# Fitting a nanobody to a HicA toxin

How does a binder grip a surface that mixes greasy side chains, charged lysines and exposed loop backbone? It has to cover the hydrophobic groups while giving partners to the polar ones it takes away from water. Here a nanobody (VHH) meets that problem on a HicA-family addiction module toxin from Enterobacterales.

Target sequence: MFLKKLTPLKYDEVIRGLKKMGFEIKPKTGTSHEQWVLKNSKGKWVVTVDKHHAPFSRDLIKSMAKQAGLKDRHFHALCRGDATLEDIGFQIIS

Starting nanobody: QLQLVESGGGLVQAGGSLRLSCTASGFGNTMGWFRQGPGKEREFVASIRWDGGFTNYADSVKGRFTISRDNAKNTLYLQMNSLKSEDTAVYYCAATTFNGPFISTNPLDFDYWGKGTRVTVSS

Backbone model:
Amino acid sequence: MFLKKLTPLKYDEVIRGLKKMGFEIKPKTGTSHEQWVLKNSKGKWVVTVDKHHAPFSRDLIKSMAKQAGLKDRHFHALCRGDATLEDIGFQIIS
Amino acid sequence: QLQLVESGGGLVQAGGSLRLSCTASGFGNTMGWFRQGPGKEREFVASIRWDGGFTNYADSVKGRFTISRDNAKNTLYLQMNSLKSEDTAVYYCAATTFNGPFISTNPLDFDYWGKGTRVTVSS
Repeated sequence: MFLKKLTPLKYDEVIRGLKKMGFEIKPKTGTSHEQWVLKNSKGKWVVTVDKHHAPFSRDLIKSMAKQAGLKDRHFHALCRGDATLEDIGFQIIS
Repeated sequence: QLQLVESGGGLVQAGGSLRLSCTASGFGNTMGWFRQGPGKEREFVASIRWDGGFTNYADSVKGRFTISRDNAKNTLYLQMNSLKSEDTAVYYCAATTFNGPFISTNPLDFDYWGKGTRVTVSS
């Protein structure tokens, strides 16, 4: 069950989760933060990750989850490794 | 606040057809149907995006059920054909306003629910 409190996430946990979800890092432009992009036939999502703010607190987790189009508890569970996409009931779209 | 009201349930013989309706006070991004059979957990049946795209069906109903929507009437439909006794359940209309990169079949992803309409398939 992924109803656990939203504990802070390490940078590596967020990156692992984003890769598992199918996000790919966009080449950097200037001094901007990392942008992780997922594009499929349903749409496009961009998650902004600032490594210097890791470990990410509850508010930053909620912000990244919203950018990913996911509920914060699902985003957190995927990043922590507490759940897979299948556990959450998500199906990948090509 | 999105309000959902199902109708169209009833008693039908195996092999028959039934059309469920769900009237909504507005639309979420994705709407769907779930069902709960006797002694079973609530399970995904079908979903559809607000624009009519990205229909998804549980394997158990593919080819027999069709989800559709009429945006002018704020109504979601489930056409159920070739009904079987295992389709007996309370059917729930559900909606989410989240627009994510995946198709969700998990009831916990749906924020708004109707009260359900009962479908009984006799053998």

Nothing is measured in a lab: every structure and outcome is computed. Numbering runs sequentially along each chain, not by an antibody scheme. All mutations are in the binder, and each mutant is compared with its parent, the best design so far.

## The hydrophobic patch and its neighbouring loops

Is F102L a gain-of-affinity mutation?

Prediction: No, it greatly reduces affinity. Binder F102 nestles among target M21, L70, L85, F90 and I92, and its backbone hydrogen-bonds to target K42. The mutant has no reliable bound arrangement. Leucine is hydrophobic too, but probably too small to replace the ring.

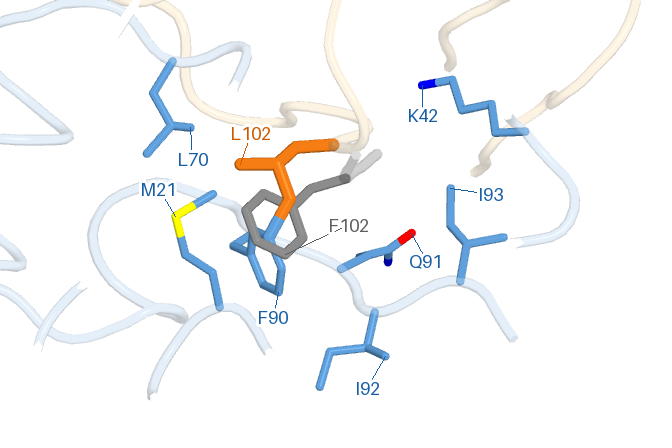
F102L beside target M21, L70 and F90, with the old side chain gray, the new one orange and target residues blue. These views use one predicted model apiece and draw its polar contacts as dashes; some don't hold up in repeat predictions, and the text doesn't count them.

Do N56S and P101L make this a weaker binder?

Prediction: Yes, far weaker. Binder P101 rests against target L38 and W45, whereas binder N56 only grazes target Q91. The mutant cannot be placed with confidence; losing proline's rigid ring is the likelier cause, though neither mutation is tested alone.

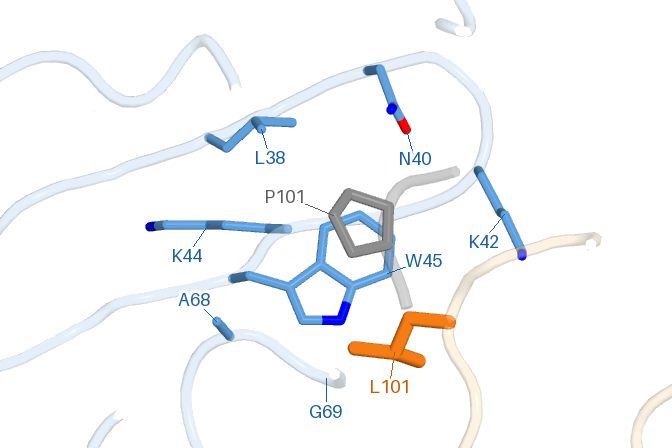
P101L, laid onto the parent's pose, near target L38, N40 and W45.

Are N56Q and G100H bad news for binding?

Prediction: Yes, very bad news. The backbone of binder G100 hydrogen-bonds to target K42 in the parent, but no convincing complex emerges for the mutant. Histidine may crowd the loop, although the glutamine could contribute.

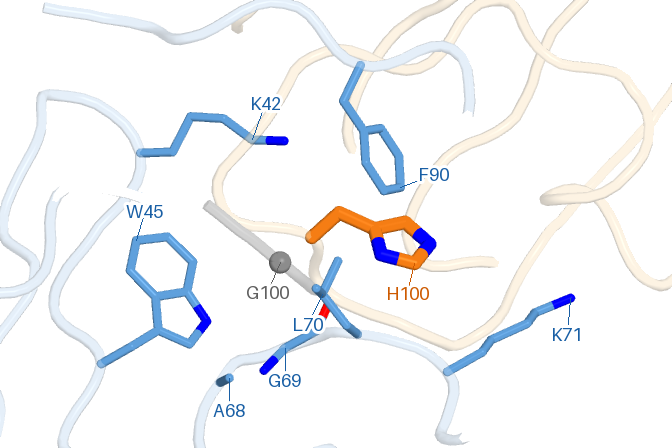
G100H near target K42, G69 and L70.

Which direction does binding move with I103L?

Prediction: Upward, and this mutant becomes the parent. Both residues make a backbone-to-backbone hydrogen bond with target Q91 and lean on target I93. The unchanged contacts do not explain the gain.

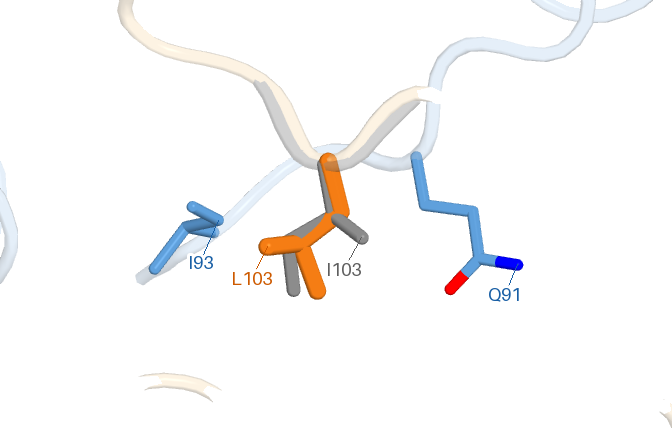
I103L beside target Q91 and I93.

If the binder carried R49T and P101L, would it bind more strongly?

Prediction: No, it would weaken sharply. In the parent, binder R49 reaches the backbone of target K42, and binder P101 touches target L38 and W45. The mutant's placement is uncertain. Threonine may be too short, and a second setback involving P101L casts suspicion on that mutation.

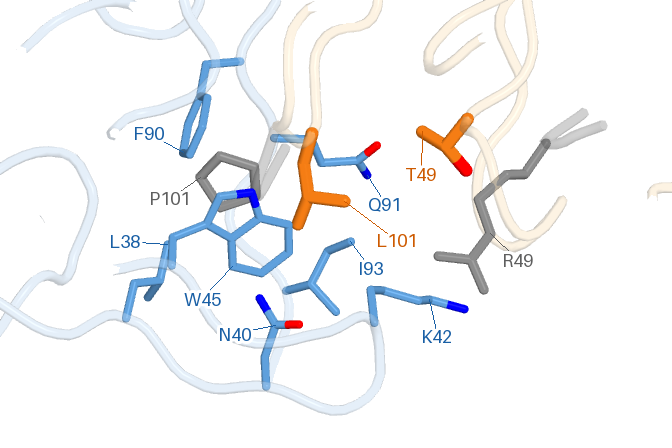
P101L and R49T with target L38, K42 and W45.

Do F98W and L103V together bring a gain of affinity?

Prediction: No, they reduce it severely. Binder F98 lies against target L70 and K71, and binder L103 against target I93. Tryptophan could be too bulky or valine too short, but there is no trustworthy mutant structure to consult.

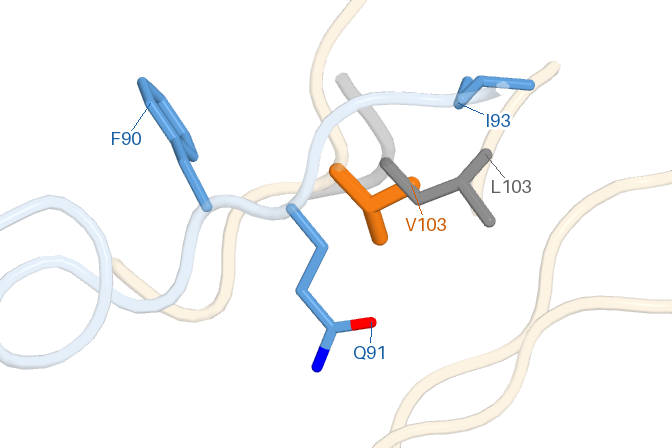
L103V near target F90, Q91 and I93.

Might N99S and S104G make the nanobody a weaker binder?

Prediction: Yes, much weaker. Binder N99 bonds through its backbone to target W45, while binder S104 touches target F90. The mutant finds no dependable fit, perhaps because smaller residues, especially glycine, loosen the binding loop.

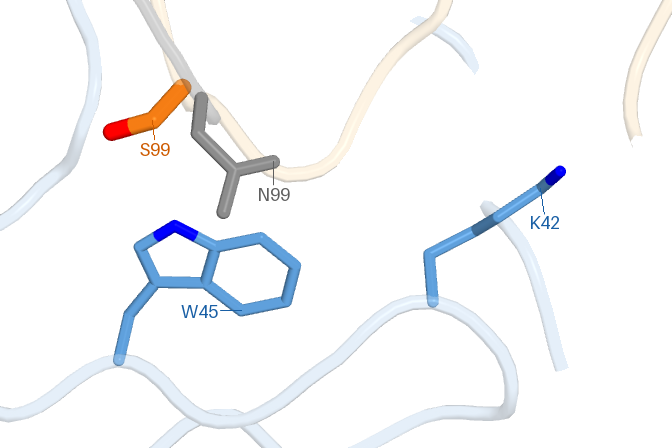
N99S beside target K42 and W45.

## Around target G69, L70 and K71

Is pairing T97R with G100P bad news for binding?

Prediction: Yes, it is bad news. Binder position 97 makes no lasting target contact before or after. The new proline keeps the bond to target K42 and reaches target F90, but binder R49, F54 and S104 lose their packing on target K42, S41 and F90, respectively. Either mutation could be behind this shift.

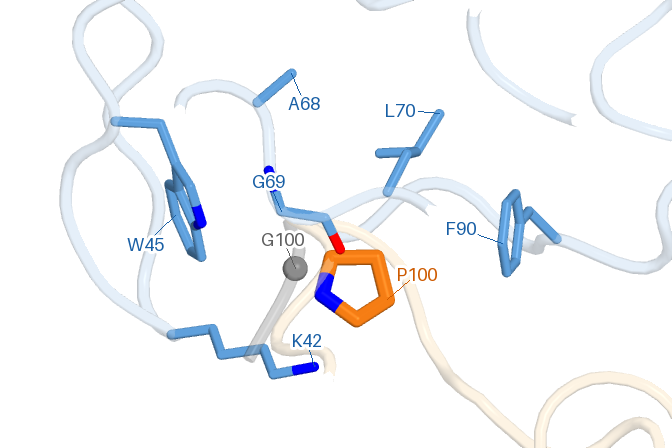
G100P near target K42, L70 and F90.

Which way does binding move with F98D?

Prediction: Steeply downward. Aspartate still touches target L70 and K71, and even adds a hydrogen bond to that lysine's backbone. Elsewhere, some contacts with target H74, I88 and G89 disappear. A charge probably suits this spot less well than a ring, which can cover leucine and the hydrocarbon stem of lysine.

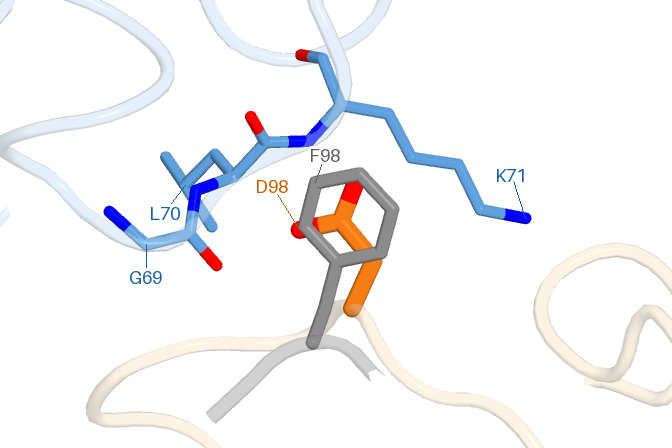
F98D beside target G69, L70 and K71.

If the binder carried G100F and L108D, would binding get stronger?

Prediction: No, it would weaken greatly. Binder G100 offers the target only backbone, and binder L108 just brushes target K71 and H74. With the mutant's position unresolved, crowding by the ring and a poorly placed charge both remain possible causes.

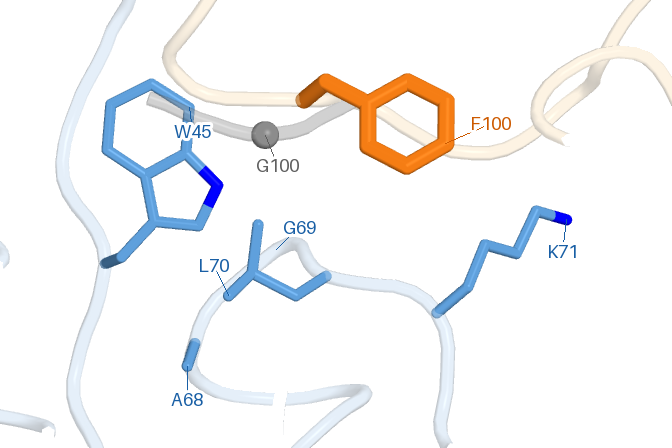
G100F near target W45, G69 and L70.

## Across the interface to target I88–Q91

Is F98Y with N106G a gain-of-affinity combination?

Prediction: Yes, affinity improves, and both mutations join I103L in the parent. Tyrosine preserves the aromatic packing on target L70 and K71. Binder position 106 trades its contacts with target I88 for a backbone-to-backbone hydrogen bond with target G89, and binder G100 gains a similar bond with target G69. Glycine's flexibility may help the loop settle, though the credit cannot be divided.

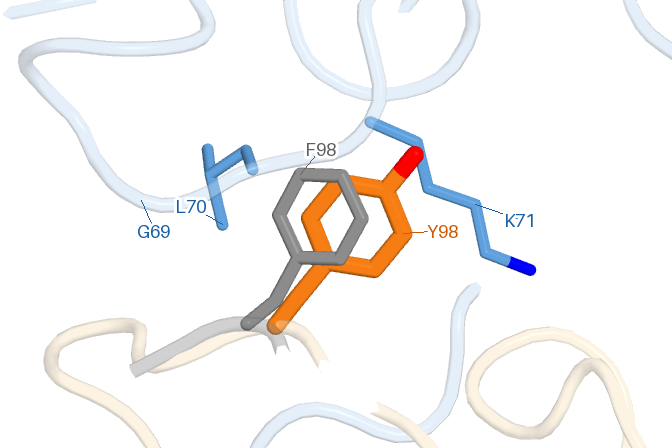
F98Y beside target G69, L70 and K71.

Would P101I and L108Y leave us with a weaker binder?

Prediction: Yes, a far weaker one. In this parent, binder P101 meets target L38 and W45, while binder L108 touches target F2 and bonds through its backbone to target K71. No credible binding mode appears for the mutant. Again the proline's loss is suspect, though tyrosine's bulk may matter too.

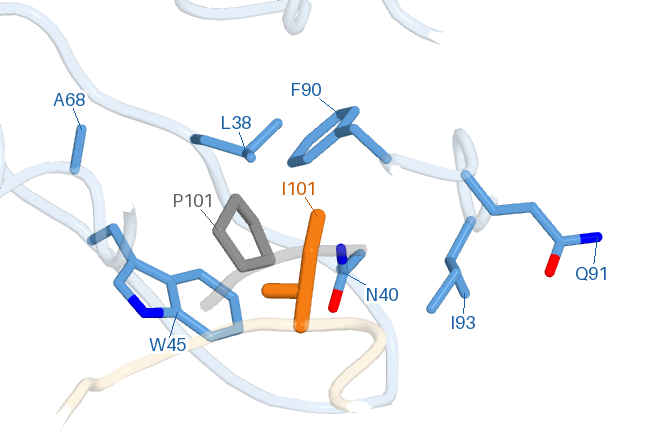
P101I near target L38, N40 and W45.

Are G100P and D109A bad news for binding?

Prediction: No, they are very good news, and this mutant becomes the parent. Binder P100 keeps the bond to target K42 and adds packing on target L70 and F90, while the bond to target G69 passes to binder N99. Binder A109 stays against target F90, touches target G89 and gains a backbone bond with target I88.

Stiffening the loop and removing a charge beside a hydrophobic ring could both help. G100P accompanies a loss when paired with T97R on an earlier parent, so its contribution here remains open.

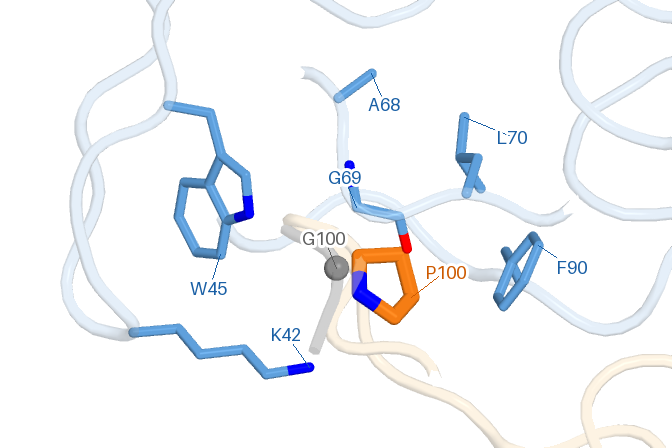
G100P among target K42, G69, L70 and F90.

## The binder loop facing target K42 and F90

Where does binding go with N99L and P100V?

Prediction: Far downward. Binder L99 retains the backbone bond to target W45 but loses the one to target G69. Binder V100 still touches target F90 but no longer target L70. The pair may fail to hold the loop shape that supports these contacts.

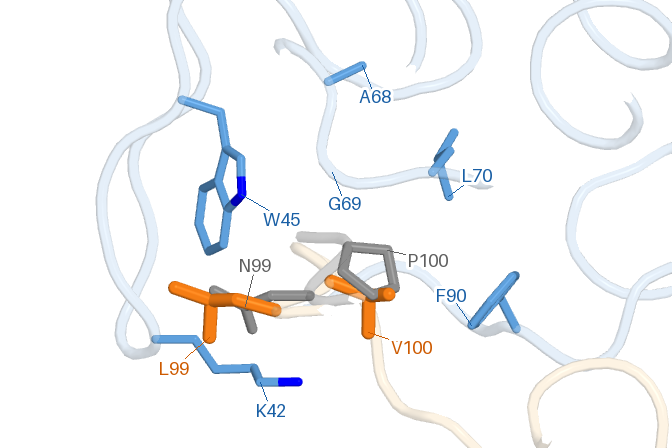
P100V and N99L with target W45, G69, L70 and F90.

If the binder carried R49D and P100W, would its grip get stronger?

Prediction: No, it would weaken drastically. Binder D49 forms a salt bridge with target K42 in place of arginine's bond to that residue's backbone. Binder W100 extends its packing to target K71 and H74. However, binder N99 loses its bonds to target W45 and G69, suggesting that the new contacts come at the expense of backbone fit.

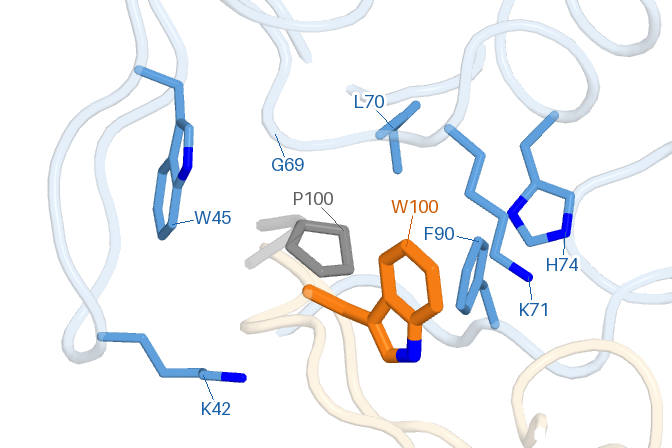
P100W near target L70, K71, H74 and F90.

Do F102W and S104R raise affinity?

Prediction: No, they lower it greatly. Binder W102 keeps phenylalanine's neighbours and adds a hydrogen bond to the backbone of target M21. Binder R104 still touches target F90 but brings positive charge close to target K42, and binder T105 loses its bond to target Q91. Repulsion, an oversized ring or both may be responsible.

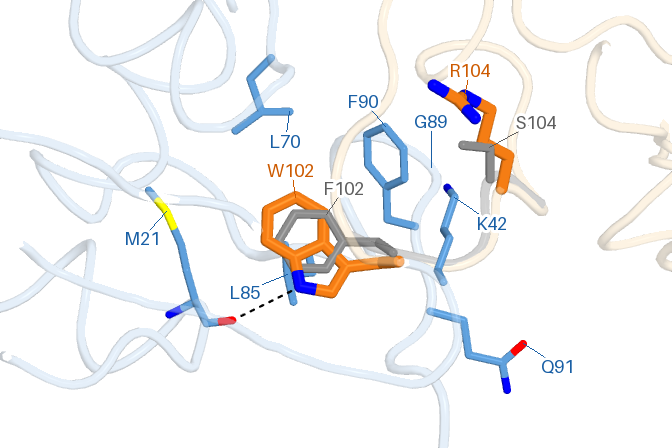
F102W and S104R with target M21, K42 and F90.

## The whole interface

The best design carries F98Y, G100P, I103L, N106G and D109A. It is predicted to bind far better than the start, with a confidently modelled interface.

Final nanobody: QLQLVESGGGLVQAGGSLRLSCTASGFGNTMGWFRQGPGKEREFVASIRWDGGFTNYADSVKGRFTISRDNAKNTLYLQMNSLKSEDTAVYYCAATTYNPPFLSTGPLAFDYWGKGTRVTVSS

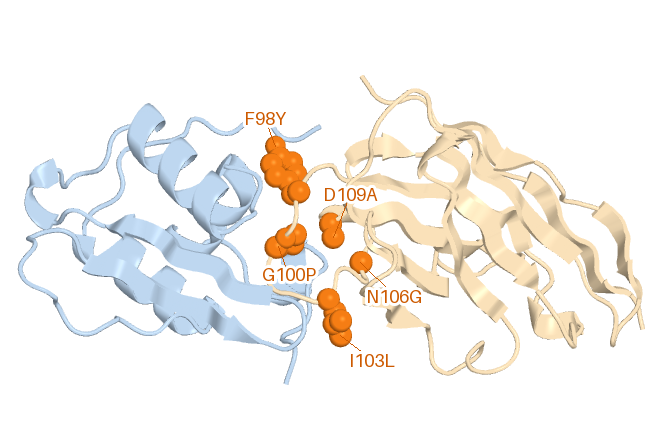
The final complex, with the target pale blue, the binder pale orange and side chains that differ from the start as orange spheres.

What does this target want? The predictions favor a loop that combines hydrophobic packing with backbone hydrogen bonds. At its centre, binder F102 sits among target M21, L70, L85, F90 and I92, preceded by prolines at 100 and 101 and followed by leucine at 103. Binder position 98 suits phenylalanine or tyrosine against target L70 and K71.

Around that core, the favored design places small binder residues, G106 and A109, along target I88 and G89. It retains binder N99 and S104, the bond from binder R49 to target K42, and the untested salt bridge from binder D111 to target K71.

The predictions argue directly against leucine at binder position 102 and aspartate at 98. With less certainty, because the mutations come in pairs, they discourage replacing binder P101, putting bulky residues at 100, or adding positive charge at 104. They favor preserving the loop's fit over simply adding contacts.